Side-chain swaps in a nanobody against a DUF2087 protein

The target is a DUF2087 domain-containing protein from Dermabacter.

Target sequence: MTATAHARNTDPHTSHEAAATVKVTRNRLALLTFIKTSMPRQFTDKQLVAAYTKAQGRPGVPEQAESGIRTRRKELADANLLHNIGTVRNGRRPEQLWEVAA

Starting nanobody, numbered sequentially along the chain: QVQLQESGGGSVQPGGSLTLSCAASGYDFDFLPMGWFRQAPGKENEGVAAISGFVDWTTYADSVKGRFTISRDNAKDTVYLRMNSLKPEDTAIYYCASGRNFYRGFRDFEYWGQGTQVTVSS

The predicted pose of the binder on its target:
């Protein structure tokens, strides 16, 4: 009895999809490098967005919209390159606190 | 490769002030975390202050918080350590260093200057 869990295979088939994938991959790597060189050990998404936005447009720091920065951070966390280490209250709502995985 | 040269060391009375400078050469200065370390006679090297690339986050050893300030001027490829309220226990050789990671605190600094002597004596 084979239970077929069909993994979604989403390989890009067009030059637009290939180019978008390359850009996302570039932006994700650039974000990780930025985090390692330019952020404190522990940080929130608000801090990351603010810092990245001040630096973007320089070599190695490609421009990304706030939503893109947050999405790339989530992808890094999903890949276990960043760890959630709890929450912090710096206002009315708690914020997730992140650090680079060892 | 980054090359680092410290200046500004000297002798001062307790309570005095000094500013150390570290001239760096290399096109990647803006990206590099920079730091100051010190080694007192008979003691191990310790981190004093560090500053991140791009956006100038800073961290300090507890023993110097509130007295020392690290800063950088990317137009001059120079990092500074402004030292106020100096104490005899601040006497040490001070080293400028650069690294690849800021998130690890005072770890992973790879390139080092020759050092400059700071002496605080009554």
């Amino acid at each position: 009895m084979t239970a077929t869990a069909h993994a979604r295979n989403t390989d890009p088939h067009t030059s637009h999809e290939a180019a978008a994938t390359v850009k996302v991959t570039r932006n994700r790597l650039a974000l990780l490098t930025f985090i390692k060189t330019s952020m404190p050990r522990q940080f929130t998404d608000k801090q990351l967005v603010a810092a990245y936005t001040k630096a973007q447009g320089r070599p190695g720091v490609p421009e990304q919209a706030e939503s893109g920065i947050r999405t790339r951070r989530k992808e890094l966390a999903d890949a276990n390159l960043l760890h959630n280490i709890g929450t912090v209250r710096n206002g009315r709502r708690p914020e997730q606190l992140w650090e680079v995985a060892a | 490769q980054v090359q680092l040269q410290e200046s500004g060391g000297g002798s001062v009375q307790p309570g005095g002030s000094l500013t150390l400078s570290c001239a760096a050469s290399g096109y990647d200065f803006d990206f590099l975390p920079m730091g100051w370390f010190r080694q007192a006679p008979g003691k191990e090297n310790e981190g004093v202050a560090a500053i991140s690339g791009f956006v100038d986050w800073t961290t300090y050893a507890d023993s110097v918080k509130g007295r020392f300030t690290i800063s950088r001027d990317n137009a001059k490829d120079t990092v500074y350590l402004r030292m106020n309220s100096l104490k005899p226990e601040d006497t040490a050789i001070y080293y400028c260093a650069s690294g690849r990671n800021f998130y690890r605190g005072f770890r992973d600094f790879e390139y080092w200057g020759q050092g400059t002597q700071v002496t605080v004596s009554s």

All structures and binding outcomes described here are computational estimates, and none has been measured.

The first design carries Y103D in the nanobody's CDR3, and its predicted affinity is far lower than that of the start. Y103 forms a backbone-to-backbone hydrogen bond with target K36 and lies against K36 and target V100. With aspartate, no reliable binding pose emerges. A short, charged side chain is probably a poor substitute for a ring on these largely nonpolar surfaces. The starting sequence remains the working design.

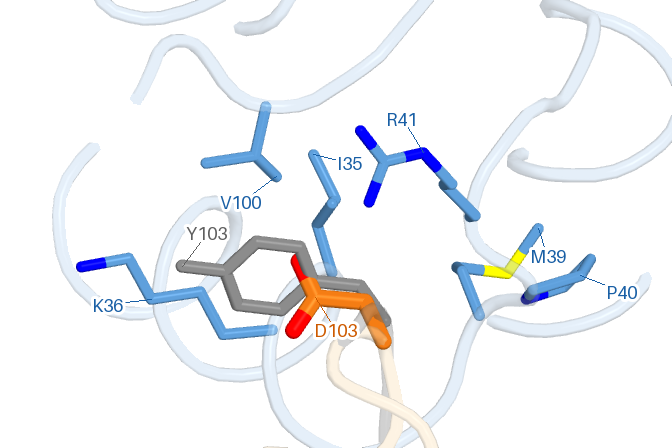
Y103D near target K36 and V100, with the old side chain in gray, the new one in orange and target residues in blue. Throughout, dashed lines are the polar contacts of just the one model drawn; the discussion ignores those that don't recur across predictions.

The swap G53R, in CDR2, gives higher predicted affinity. The glycine hydrogen-bonds through its backbone to target T37 and S38, at the end of a helix. Arginine preserves those bonds, while its side chain rests against T37 and hydrogen-bonds to it, which plausibly explains the gain. G53R enters the working design.

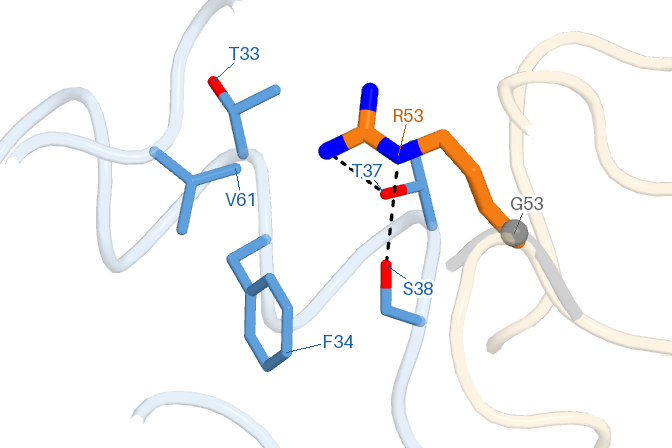
G53R beside target T33, T37 and S38.

With Y103I, predicted affinity is far lower. The tyrosine's contacts with target K36 and V100 give way to an uncertain pose. Isoleucine is hydrophobic but branched and compact, so nonpolar character alone appears insufficient here.

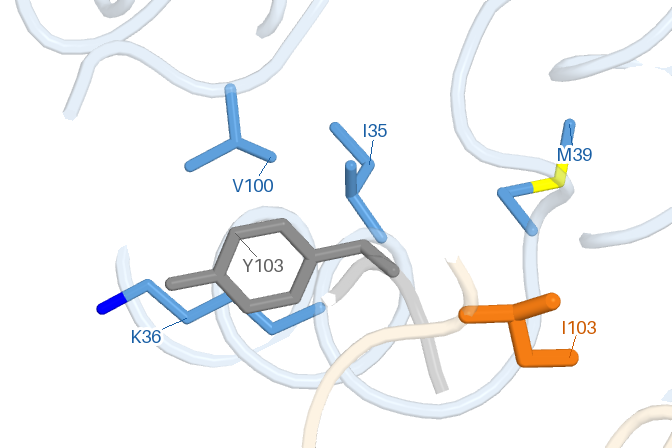
Y103I near target K36 and V100.

Predicted affinity is also much lower for Y103M. Methionine is longer and more flexible than isoleucine, yet this design does not settle convincingly on the target either. The flat ring of tyrosine may fit against target K36 and V100 in a way that a flexible chain cannot.

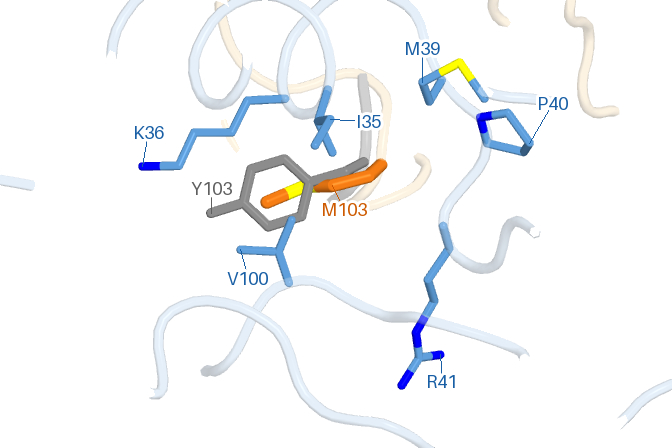
Y103M near target K36, R41 and V100.

Introducing S52H in CDR2 lowers predicted affinity sharply. The small serine sits against target S38, and with histidine the model finds no dependable arrangement of the complex. There may be too little room for a ring so near the target helix, and S52 stays.

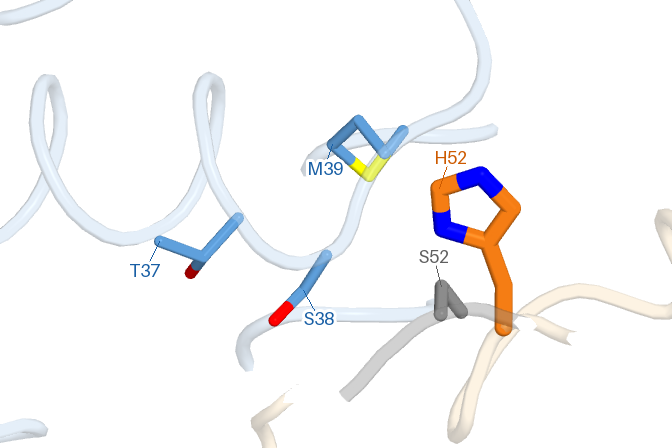
S52H beside target T37, S38 and M39.

For R53S, predicted affinity is lower than for the working design. Serine maintains the backbone hydrogen bonds to target T37 and S38 but loses the arginine's packing and side-chain hydrogen bond with T37. This essentially restores the contacts of the original glycine, supporting the idea that the arginine side chain itself contributes. R53 is retained.

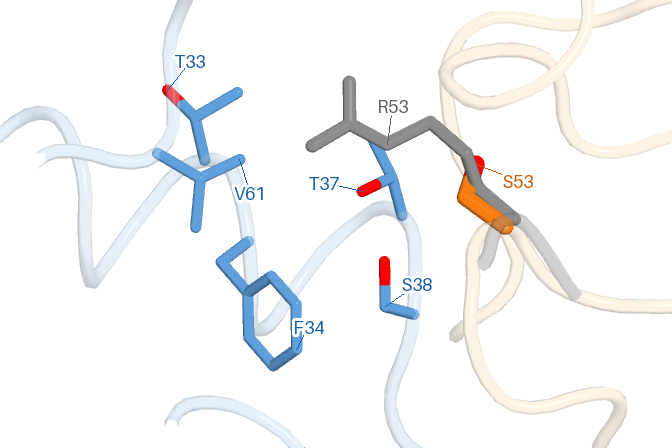
R53S beside target T33, T37 and S38.

The design with Y103S has much lower predicted affinity. Serine offers a hydroxyl, as tyrosine does, but has no ring to cover target K36 and V100, and no trustworthy pose results. A hydroxyl on a short side chain does not seem to be enough.

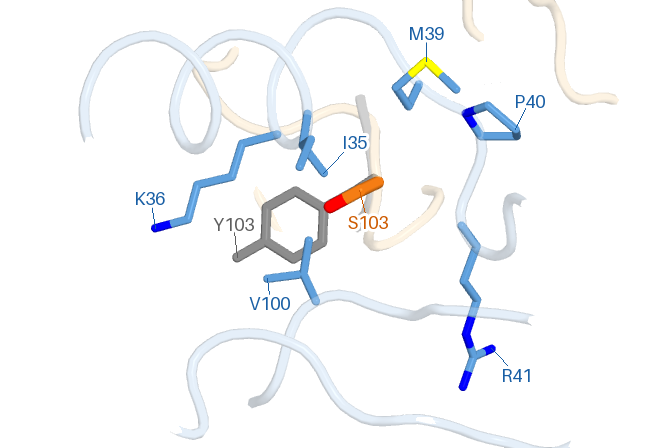
Y103S near target K36, M39 and V100.

Predicted affinity is higher with W57F, in CDR2. Tryptophan touches only target P40, whereas phenylalanine also reaches M39 in the same loop and A51 in a neighbouring helix. The smaller ring probably settles more closely into this nonpolar patch. W57F joins G53R in the working design.

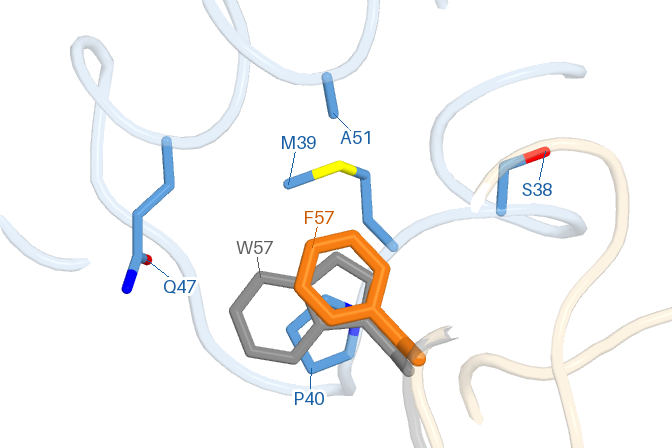
W57F among target M39, P40 and A51.

In CDR3, F102Y leaves predicted affinity about the same. Either ring lies against target T37, M39 and P40, and the backbone hydrogen bond to target K36 persists. The added hydroxyl finds no partner on the target, so it appears tolerated without being useful. The working design keeps F102.

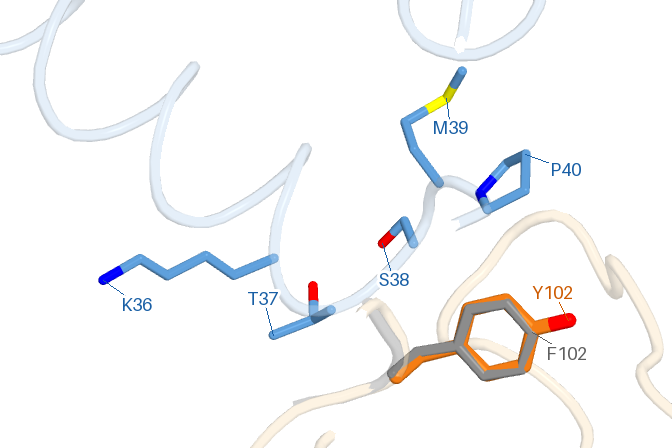
F102Y beside target K36, T37, M39 and P40.

F102V brings a far lower predicted affinity. Where phenylalanine spans target T37, M39 and P40, valine leaves the complex without a well-defined pose. Although hydrophobic, it is presumably too short to cover that surface.

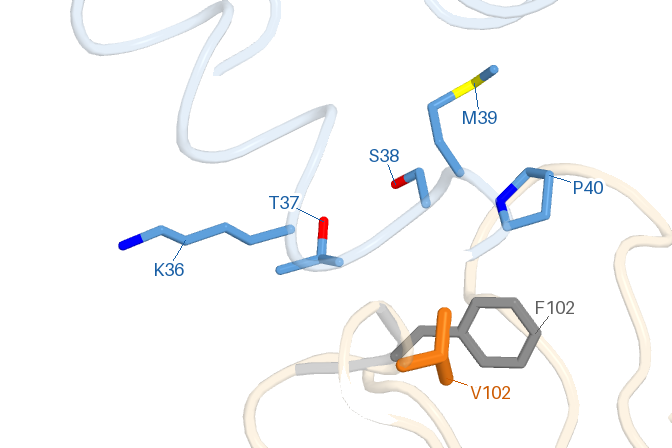
F102V laid onto the earlier design's pose, near target T37, M39 and P40.

With F102H, predicted affinity is again much lower, and the placement of the nanobody is uncertain. Histidine is aromatic, but its ring is smaller and more polar than that of phenylalanine or tyrosine. The surface around target M39 and P40 seems to call for a larger, less polar ring.

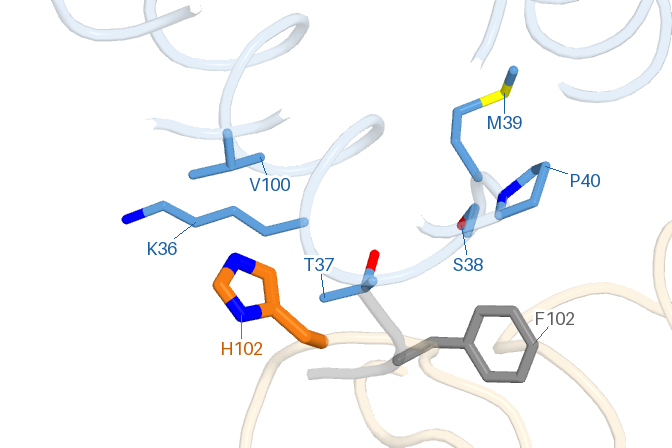
F102H near target K36, M39 and P40.

Making the swap V55G in CDR2 yields far lower predicted affinity. In the working design the valine leans on target A51, and with glycine no credible pose is found. Removing the side chain takes away a hydrophobic contact and may also loosen the loop, two effects that this design cannot separate. V55 remains.

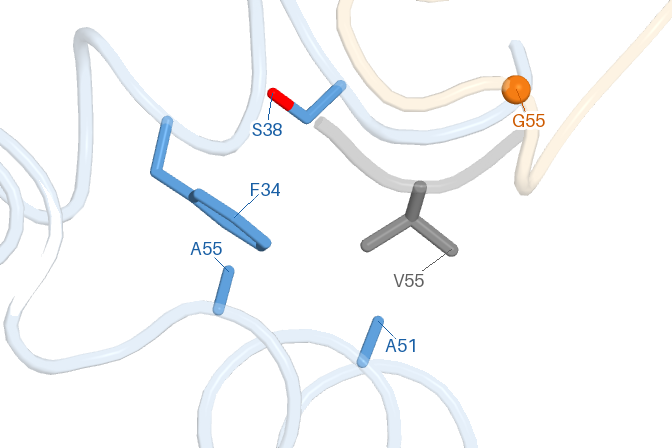
V55G laid onto the earlier design's pose, near target F34, S38, A51 and A55.

Predicted affinity is much lower for Y103T. Threonine touches target K36 and R41, but the tyrosine's contact with V100 and its backbone hydrogen bond to K36 are gone. Elsewhere, nanobody S52 and R53 lose hydrogen bonds to target S38, and nanobody F57 leaves target A51. Nanobody F31 gains a contact with target P59, and R53 recovers a side-chain hydrogen bond to target T37 that the current working design lacks, but these apparently do not compensate. The tyrosine, which stays, may help position the whole interface.

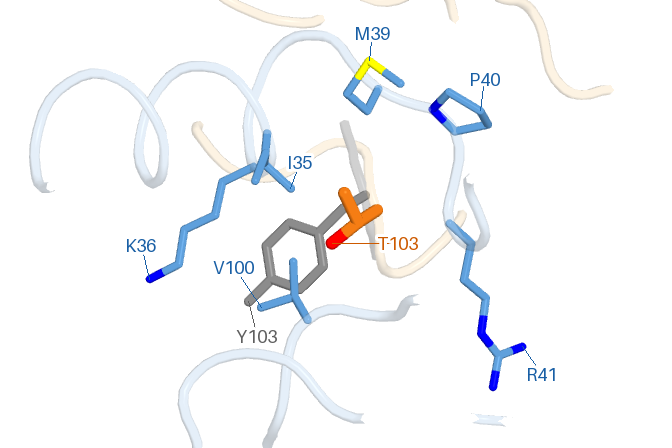
Y103T near target K36, R41 and V100.

The CDR3 swap N101A leaves predicted affinity essentially unchanged. Asparagine rests against target K36, whereas alanine only grazes K36 and T37, and nanobody V55 picks up a contact with target K54. Either the asparagine contributes little or the new contact offsets its loss. The swap is not carried forward.

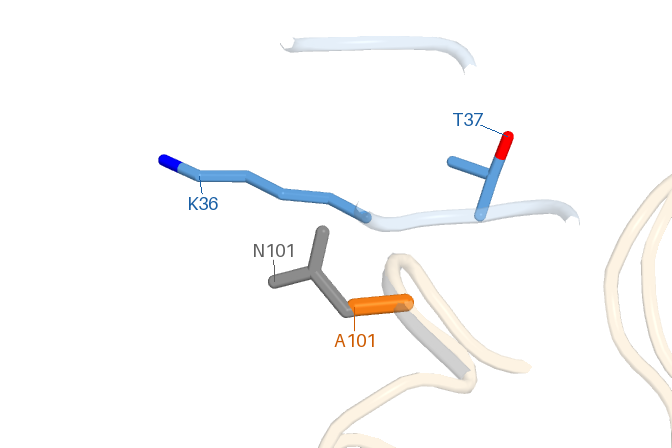
N101A beside target K36 and T37.

With D30Y, in CDR1, predicted affinity is about level with the working design. The aspartate forms a salt bridge with target R58, while tyrosine makes no lasting contact with the target. Salt bridges exposed to water often add little net stability, which may be the case here. D30 is left in place.

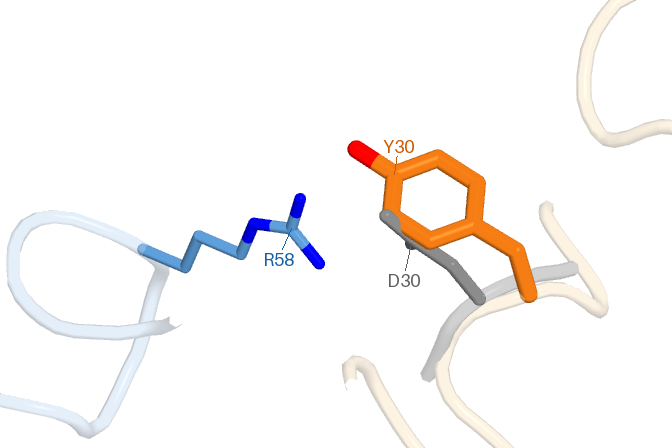
D30Y near target R58.

R53L gives lower predicted affinity. Like arginine in the working design, leucine lies against target T37 and makes backbone hydrogen bonds to T37 and S38, and nanobody F31 even gains a contact with target P59. These contacts do not explain the decline. Arginine's length and polar tip, which glycine, serine and leucine all lack, may matter, and R53 stays.

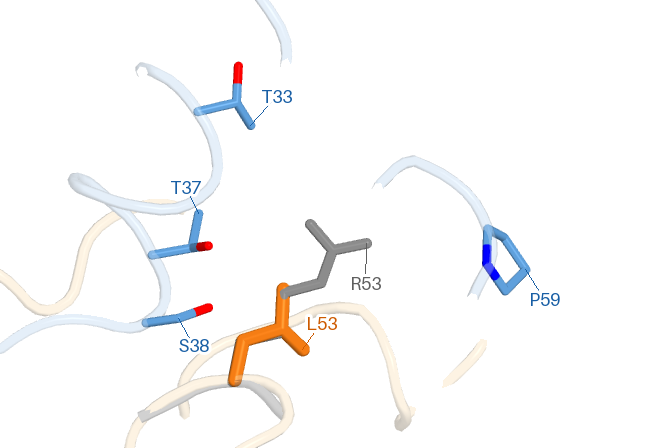
R53L beside target T33, T37 and S38.

For P33A, in CDR1, predicted affinity is higher. Proline touches target T37, whereas alanine has no persistent target contact, so the benefit is probably indirect. Nanobody R53 gives up its backbone hydrogen bonds to target T37 and S38 and regains its side-chain bond to T37, while nanobody F31 and V55 reach target P59 and K54, respectively. Removing the rigid proline may let the loops seat differently. P33A is adopted into the working design.

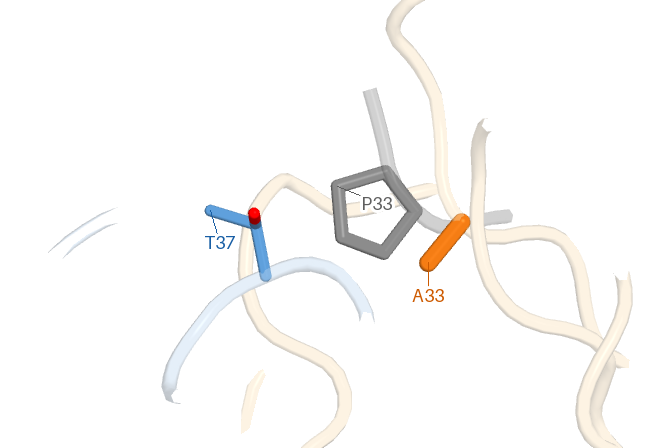
P33A near target T37.

The best design overall combines P33A, G53R and W57F. Its predicted affinity is far higher than that of the starting nanobody, and its interface is modelled with confidence.

Final sequence: QVQLQESGGGSVQPGGSLTLSCAASGYDFDFLAMGWFRQAPGKENEGVAAISRFVDFTTYADSVKGRFTISRDNAKDTVYLRMNSLKPEDTAIYYCASGRNFYRGFRDFEYWGQGTQVTVSS

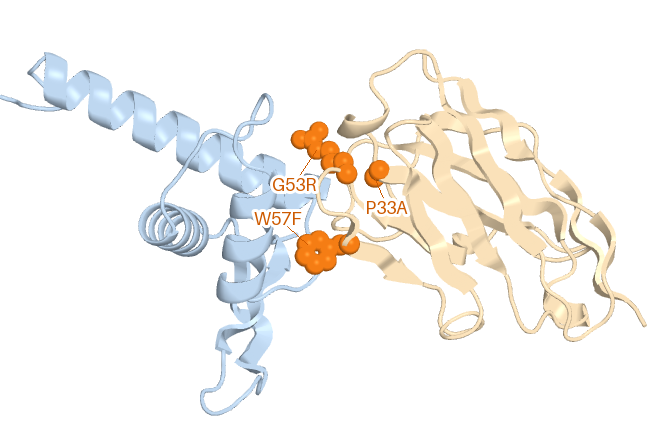
The whole final complex, with the target in pale blue, the nanobody in pale orange and the side chains that differ from the start as orange spheres.

Against this target, the predictions favor a nanobody that grips the helix end and loop from target K36 to P40 with both CDR2 and CDR3. In CDR3, positions 102 and 103 make backbone hydrogen bonds to target K36, and both appear to need large aromatic side chains. Phenylalanine or tyrosine at 102 covers target M39 and P40, while tyrosine at 103 covers target K36 and V100. Valine and histidine at 102 are strongly disfavored, as is every replacement tried at 103, although no other aromatic residue was tested there.

In CDR2, the predictions favor a small serine at 52 against target S38, arginine at 53 against target T37, and phenylalanine over tryptophan at 57 against target M39, P40 and A51. Valine at 55 supplies nonpolar contact with target F34, S38, A51 and K54. Histidine at 52, glycine at 55 and the shorter residues tried at 53 are best avoided. Nanobody F54 lies on target A55, R58 and V61, and nanobody F31 on target P59, but neither was varied, so their importance is untested. Alanine is preferred to proline at nanobody position 33, while the swaps tried at 30 and 101 make little difference to predicted affinity.